A binder for this site on dCTP deaminase had to cover exposed hydrophobic side chains on strands, loops and helices while accommodating the charged residues and backbone groups among them. All structures and outcomes described here were computed predictions, not measurements.

The target sequence was: MILTRDVISAALKAGQIAITPFKEDALESASYNVTLHHQIRVFMEGLNELDVAIIDKDATSITSITRVVDVPAGGYYLLKPGELVLGMTEETIKLPPDIAGHLQGRSRFARVGLMVHVTASFLQPGINNRQVFEIFNASRNAIKLRPGIQIAQVIFERCEGKSEYRGVFKEQKEI

The starting design, a 64-residue minibinder that met the site with two helices, was: HNYSSFEEYARNHQRFMQRAMEVFQEMIRDAREAGDPEEAQRIARRAQAFMQYMDAQFQAYAAQ

The two are predicted to dock like this:
């Protein structure tokens, strides 16, 4: 069962779901809008030609071919045509054992050629982490990528039964 | 993950990949038509790096 606004709000008040920081105006009729964090992980130029083979299955293995850019308040990252960067939610989302989430991009960004992919779009019960996005500029224009934009939405769903995710990324909060 | 969740992930991954590859192909063609083969080659190498990264993420997800 997909949770409506009233049920999401009650779960937040009861401490069953935690969204940190929480913004009342981000809560829609049956979803919550999550925002882009100010830290962006950028692939280093030139290294892509020589170091692509060192990318492995563990997300931490990319630190040798990328760097973190900290976008100042009120600023932006200038995303060039055909550029891929990694972003994450400003919000940390904590789910109880009987609630899962679904993270979805927003069509309005796709219309201007800003493509947002969520590698782990299913938010497992028991997580307490930030979500990571692949962000790709499919347009011919540079795009100003601003922290605080409502980059995606989360839909919450009640599970049949209880379970808890114990994977490596359960508590991931750094990009 | 269940197979329904994997199927949704796989479809979204494929769509993202297909669209990005279309973009890279257009950019490569445009660079060649503009007489800039070095730019075309830079774009091709970026496309290759993009594909390898995205495939590694797909394999990591599929192995869970």
């Amino acid at each position: 069962m997909i949770l409506t606004r009233d049920v999401i709000s009650a779960a937040l008040k009861a401490g069953q779901i935690a969204i940190t920081p929480f913004k009342e105006d981000a809560l829609e009729s049956a979803s919550y809008n999550v925002t882009l964090h100010h830290q962006i992980r950028v692939f280093m130029e030139g290294l892509n030609e020589l170091d692509v083979a060192i990318i492995d299955k563990d997300a931490t293995s990319i630190t040798s071919i990328t760097r973190v850019v900290d976008v100042p308040a009120g600023g932006y990252y200038l995303l060039k045509p055909g550029e891929l960067v990694l972003g994450m939610t400003e919000e940390t989302i904590k789910l109880p054992p009987d609630i899962a989430g679904h993270l979805q991009g927003r069509s309005r960004f796709a219309r201007v050629g800003l493509m947002v992919h969520v590698t782990a779009s299913f938010l497992q019960p028991g997580i307490n982490n930030r979500q990571v996005f692949e962000i790709f500029n499919a347009s011919r224009n540079a795009i100003k990528l601003r922290p605080g934009i409502q980059i995606a939405q989360v839909i919450f769903e009640r599970c049949e039964g209880k379970s808890e995710y114990r994977g490596v990324f359960k508590e991931q909060k750094e990009i | 993950h269940n197979y329904s969740s994997f199927e949704e992930y796989a479809r979204n991954h494929q769509r993202f990949m297909q669209r990005a590859m279309e973009v890279f192909q257009e950019m490569i063609r445009d660079a060649r038509e503009a007489g800039d083969p070095e730019e075309a080659q830079r774009i091709a190498r970026r496309a290759q790096a993009f594909m390898q990264y995205m495939d590694a993420q797909f394999q990591a997800y599929a192995a869970q």

Each candidate carried several swaps in the binder and was compared with its parent, the best design up to that point.

Phe24Leu, Met27Ala, Arg45Glu and Arg46Tyr together appeared to leave predicted affinity far lower. The candidate could not be placed reliably on the target. In the parent, Phe24 had rested on target Gly82 and Phe136, Met27 on target Pro81, and Arg45 had formed a salt bridge with target Glu49. Smaller hydrophobic side chains and a reversed charge may both have contributed.

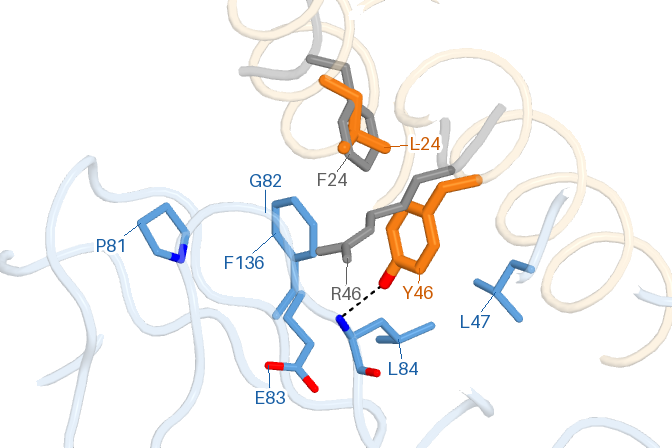
Arg46Tyr and Phe24Leu are shown near target Pro81, Gly82 and Phe136, with old side chains gray, new ones orange and target residues blue. Only one of the repeated predictions is pictured each time, with dashes for its possible hydrogen bonds; a bond that most other predictions lack is treated as absent in the text.

Against the parent, Tyr9Phe, Val23Leu, Met27Val and Gln57Arg likely lost heavily on modelled binding. No dependable complex emerged. Leucine may have crowded the place where Val23 met target Phe136 and Ala138, while valine at position 27 may have fallen short of target Pro81.

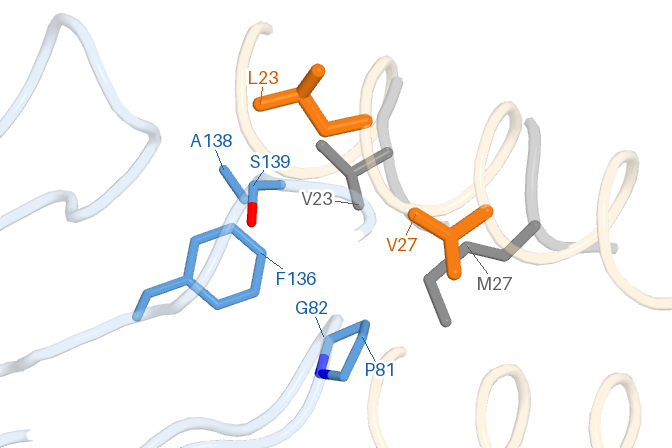
Val23Leu and Met27Val are shown near target Pro81, Phe136 and Ala138.

With Asn12Ser and Phe50Val, predicted binding held about steady. Ser12 gained a hydrogen bond to target His117, whereas Val50 kept target Leu84 but lost Phe136. The hydrogen bond from binder Tyr53 to target Glu134 also disappeared. Gains and losses may have cancelled, and the parent was retained.

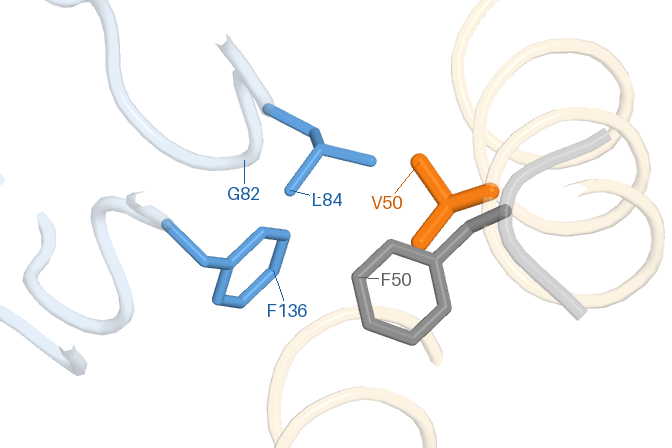
Phe50Val is shown beside target Gly82, Leu84 and Phe136.

The modelled interface after Ser5Ala, Phe16Trp, Phe50Ile and Tyr53Lys was plausibly far less stable. Its geometry was uncertain, leaving only the old contacts as a guide. Binder Phe16 had sat among target Met115, His117, Glu134 and Phe136, where tryptophan might not fit. Lys53 put a charge in place of a ring that had covered target Phe43, Ile55, Ile62, Leu84 and Leu86.

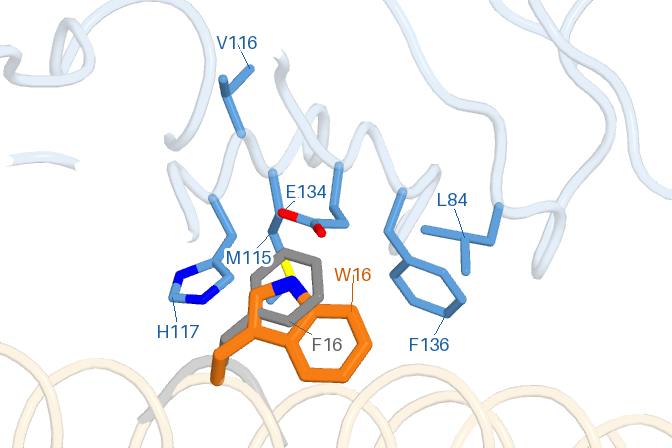
Phe16Trp is overlaid on the parent's pose near target Met115, His117 and Phe136.

Swapping in Arg19His, Arg46Met, Tyr53Arg and Gln57Arg produced a much weaker predicted binder, with no trustworthy placement. The Tyr53 ring was again removed from the target's hydrophobic cluster, and the arginines at 53 and 57, a helical turn apart, may have been costly to bury.

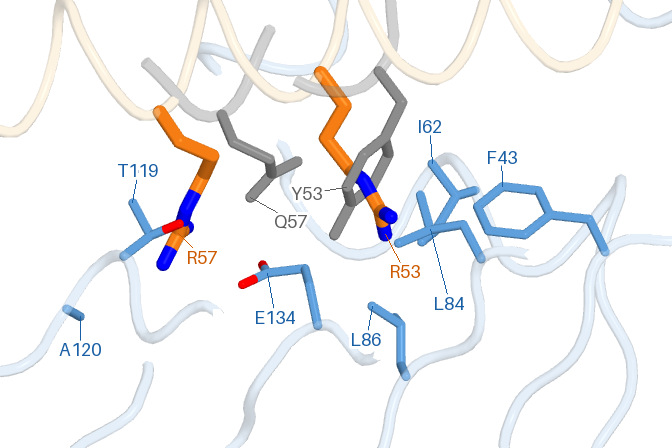
Tyr53Arg and Gln57Arg are shown near target Phe43, Leu84 and Glu134.

All told, the Met27Phe, Ala49Phe and Tyr53Phe candidate was predicted to bind more strongly, and it became the parent. Where Ala49 had touched only target Asn48, Phe49 reached target Phe43, Leu47 and Leu50. Phe27 added target Arg140 to the Pro81 contact, and Phe53 stayed in the hydrophobic cluster without the hydrogen bond to target Glu134. Extra nonpolar burial at position 49 was an attractive explanation, although no swap was tested alone.

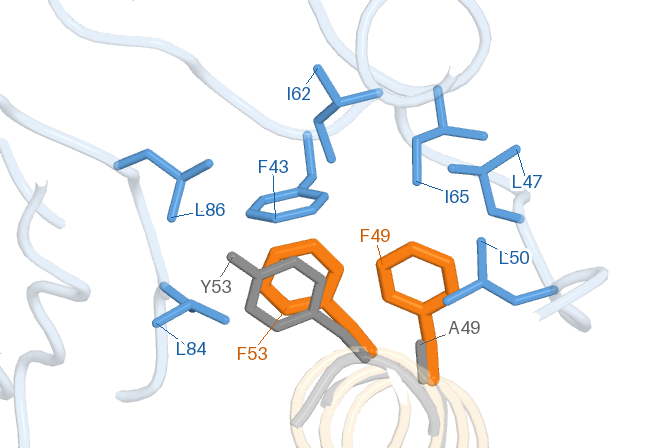
Tyr53Phe and Ala49Phe are shown among target Phe43, Leu47, Leu50 and Leu84.

Ser5Thr, Phe27Gln and Asp30Trp seemed to lower predicted affinity. Thr5 preserved the contact with target Phe122. Gln27 exchanged packing against target Pro81 and Arg140 for a hydrogen bond to the Pro81 backbone, and Trp30 lay against target Arg140 where aspartate had formed a salt bridge. The new contacts probably did not repay the lost packing and charge pairing.

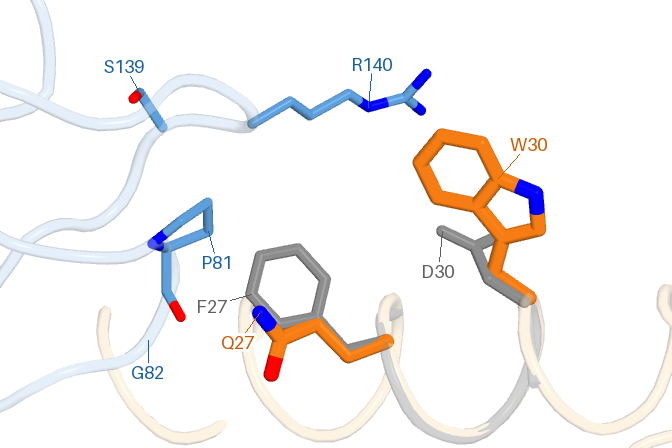
Phe27Gln and Asp30Trp are shown near target Pro81 and Arg140.

Relative to the parent, Tyr9Asn, Phe49Asp, Ala56Leu and Tyr61Val likely lost by a wide margin on computed binding. No credible bound arrangement was found. The swaps removed rings that had covered target His117 and Thr119 (Tyr9), Ala120 (Tyr61), and Phe43, Leu47 and Leu50 (Phe49). Aspartate would be particularly ill suited to that last, oily patch.

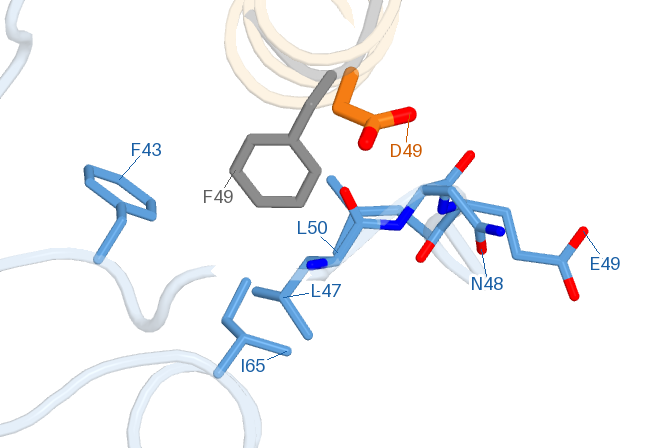
Phe49Asp is overlaid on the parent's pose near target Phe43, Leu47 and Leu50.

With Arg19Lys and Glu26Asn, predicted binding deteriorated. Lys19 lay against target Met115 as arginine had, but neutral Asn26 only grazed target Arg140, with which Glu26 had formed a salt bridge. That lost charge pair was the more visible explanation, though an effect of lysine could not be excluded.

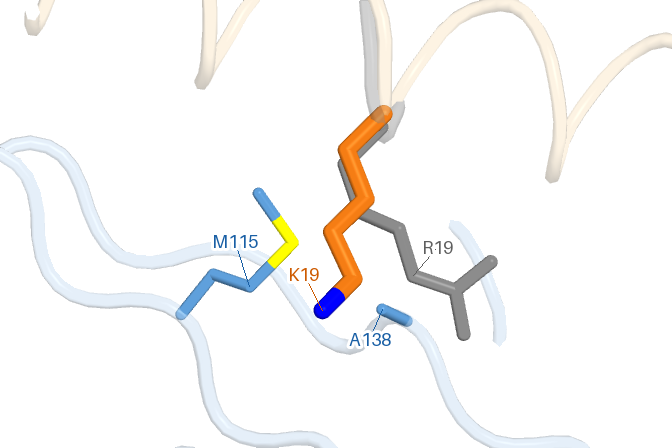
Arg19Lys is shown beside target Met115 and Ala138.

After Ser5Leu, Phe49Leu, Gln52Asp and Phe53Trp, the modelled interface was plausibly less stable. Leu49 and Asp52 kept their predecessors' partners, but Leu5 lost target Phe122. Trp53 gained a hydrogen bond to target Glu134 while giving up target Leu50 and Leu84, suggesting that the larger ring fitted the cluster less well. Binder Arg46 also came close to the like charge of target Lys80.

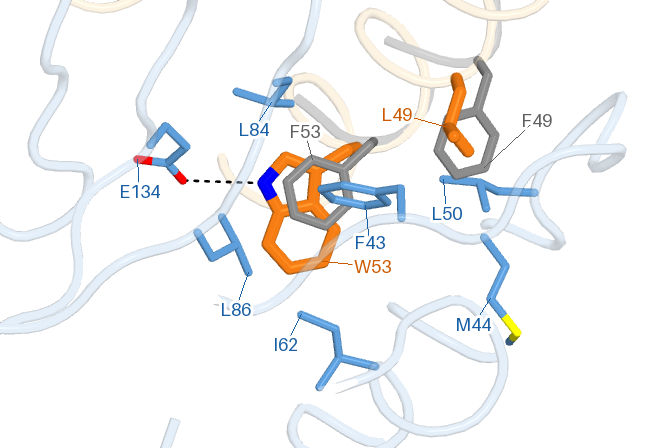
Phe53Trp and Phe49Leu are shown among target Phe43, Leu50, Leu84 and Glu134.

Introducing Ser5Gln and Phe24Tyr yielded a stronger predicted binder, and both swaps were carried forward. Gln5 still touched target Phe122. Tyr24 retained the ring contacts with target Gly82 and Phe136 and added a hydrogen bond to the Gly82 backbone. A polar bond gained without sacrificing that packing may have explained the improvement, although binder Met54 also picked up target Leu84.

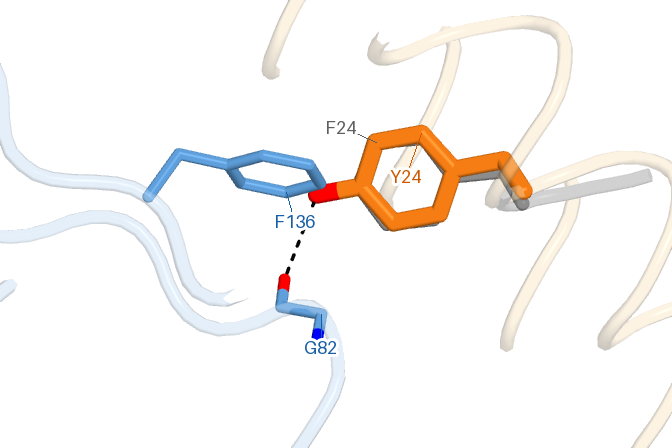
Phe24Tyr is shown beside target Gly82 and Phe136.

Overall, the Phe27Met, Phe50Val, Phe53Tyr and Gln57Leu candidate was expected to bind more strongly, and it replaced the parent. Leu57 settled against target Ile55 and Glu134, where glutamine had made little contact. The restored Tyr53 gained target Leu50 and Ile55 and lost Leu86, while Val50 kept target Leu84 and Phe136, and Met27 met target Pro81 and Arg140. Fuller coverage around target Ile55 was a possible cause.

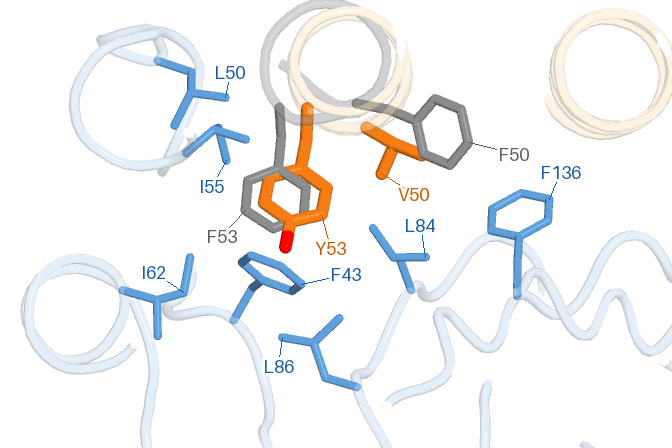
Phe53Tyr and Phe50Val are shown among target Phe43, Ile55, Leu84 and Phe136.

His13Ser, Met27Phe and Ala56Leu appeared to leave computed affinity far lower. The contacts did not readily explain so large a drop: Ser13 remained peripheral, Phe27 kept methionine's partners, and Leu56 gained packing on target Leu50, Val52 and Ile55. Binder Val23, Val50 and Met54 each lost a contact, so the added bulk may have shifted the helices.

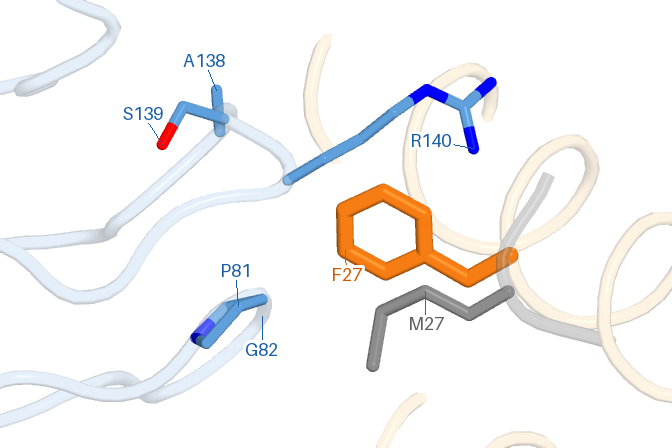
Met27Phe is shown near target Pro81 and Arg140.

Against the parent, Arg15Met with Tyr53Arg likely lost on predicted binding. Met15 gained packing on target Met115, and Arg53 formed a salt bridge with target Glu134. However, Arg53 kept only Phe43 of the target's hydrophobic cluster, leaving Leu50, Ile55, Ile62 and Leu84. The charge pair apparently could not replace the ring.

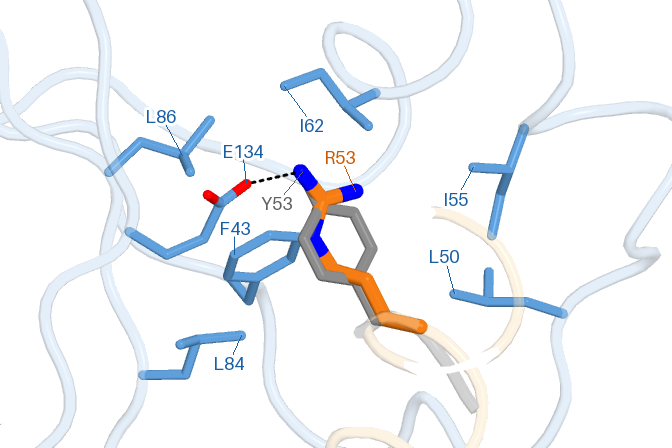
Tyr53Arg is shown among target Phe43, Ile55, Leu84 and Glu134.

With Glu8Ile, Arg19Ala, Arg46Gln and Phe49Met, modelled binding held roughly level, and the parent stayed. Position 8 remained outside the interface. Ala19 kept target Met115 but lost a hydrogen bond to the backbone of target Ala110, and Gln46 bonded to the backbone of target Gly82 instead of Pro81. Met49 still covered target Phe43 and Leu50, which may have preserved enough packing.

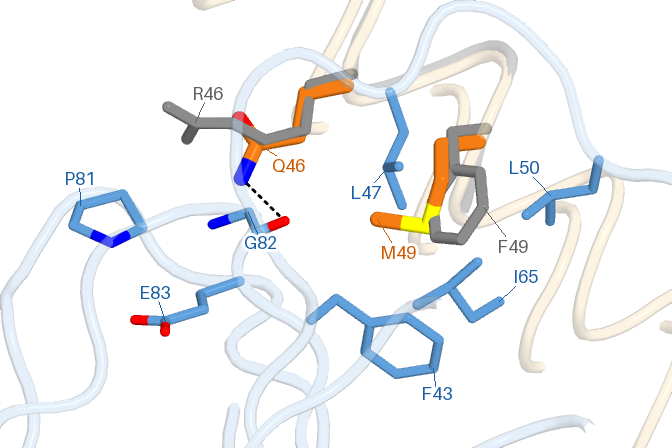
Phe49Met and Arg46Gln are shown near target Phe43, Leu50, Pro81 and Gly82.

The predicted interface after Glu26Leu, Met27Gln and Met54Gly was plausibly much less stable. Leu26 rested on target Arg140, but Gln27 again traded packing for a backbone hydrogen bond. Gly54 lost methionine's contacts with target Leu84, His117 and Glu134. Glycine could both leave a cavity and loosen the binder's second helix.

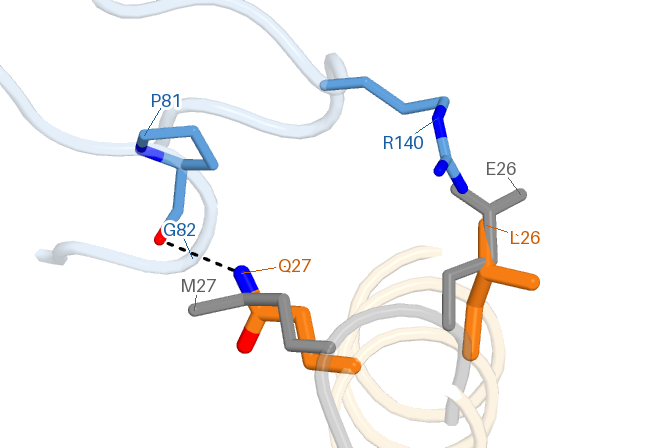
Met27Gln and Glu26Leu are shown near target Pro81, Gly82 and Arg140.

Swapping in Asn12Gln and Gln48Asn gave a candidate predicted to bind much like the parent, which was kept. Gln12 reached target His117 and hydrogen-bonded to the backbone of target Val118, while position 48 lost only a marginal contact. The added contacts brought no evident benefit, perhaps because burying an amide carries its own cost.

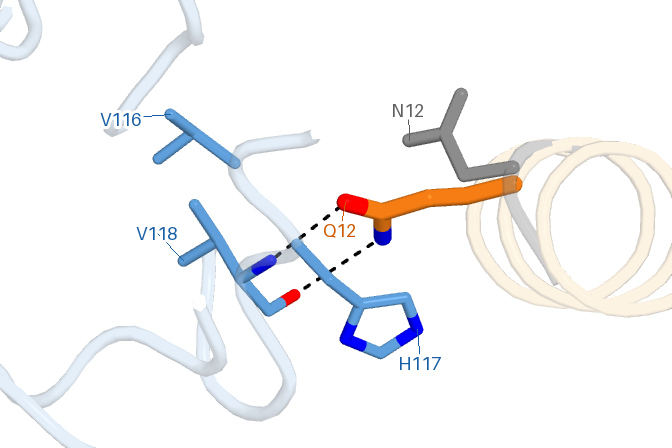
Asn12Gln is shown beside target Val116, His117 and Val118.

The best design overall carried Ser5Gln, Phe24Tyr, Ala49Phe, Phe50Val and Gln57Leu, with Met27 and Tyr53 back at their starting identities. It was predicted to bind far better than the start, through a confidently modelled interface.

Its sequence was: HNYSQFEEYARNHQRFMQRAMEVYQEMIRDAREAGDPEEAQRIARRAQFVMQYMDALFQAYAAQ

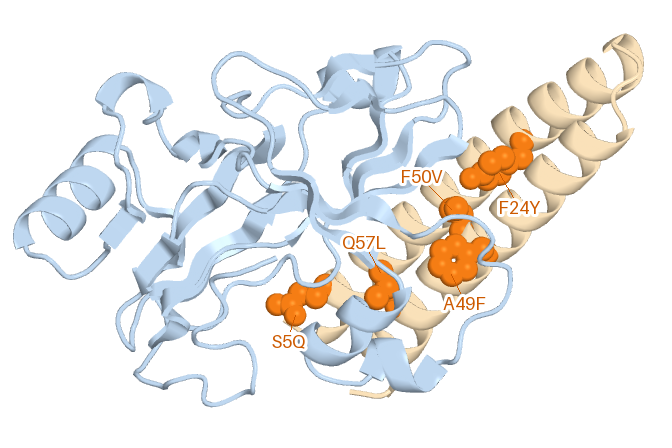
The final complex is shown with the target pale blue, the binder pale orange and side chains that differ from the start as orange spheres.

The predictions favored broad hydrophobic coverage by the binder's second helix. This meant tyrosine or phenylalanine at position 53 against target Phe43, Ile62 and Leu84, and a large nonpolar residue at 49 against target Phe43 and Leu50. Binder Val50, Met54 and Leu57 extended that surface over target Leu84, Phe136, His117 and Ile55. On the first helix, the favored arrangement placed Phe16, Ala20, Val23 and Tyr24 around target Phe136, with Tyr24 also bonding to the target's Gly82 backbone. A sizeable nonpolar residue at 27 suited target Pro81, and acidic residues at 26 and 30 suited target Arg140.

The predictions disfavored candidates with a charge at 49 or 53, glutamine at 27, glycine at 54, leucine at 56 or tryptophan at 16 or 53, although each of these came with other swaps. New hydrogen bonds and salt bridges did not accompany better predicted binding when they displaced nonpolar packing.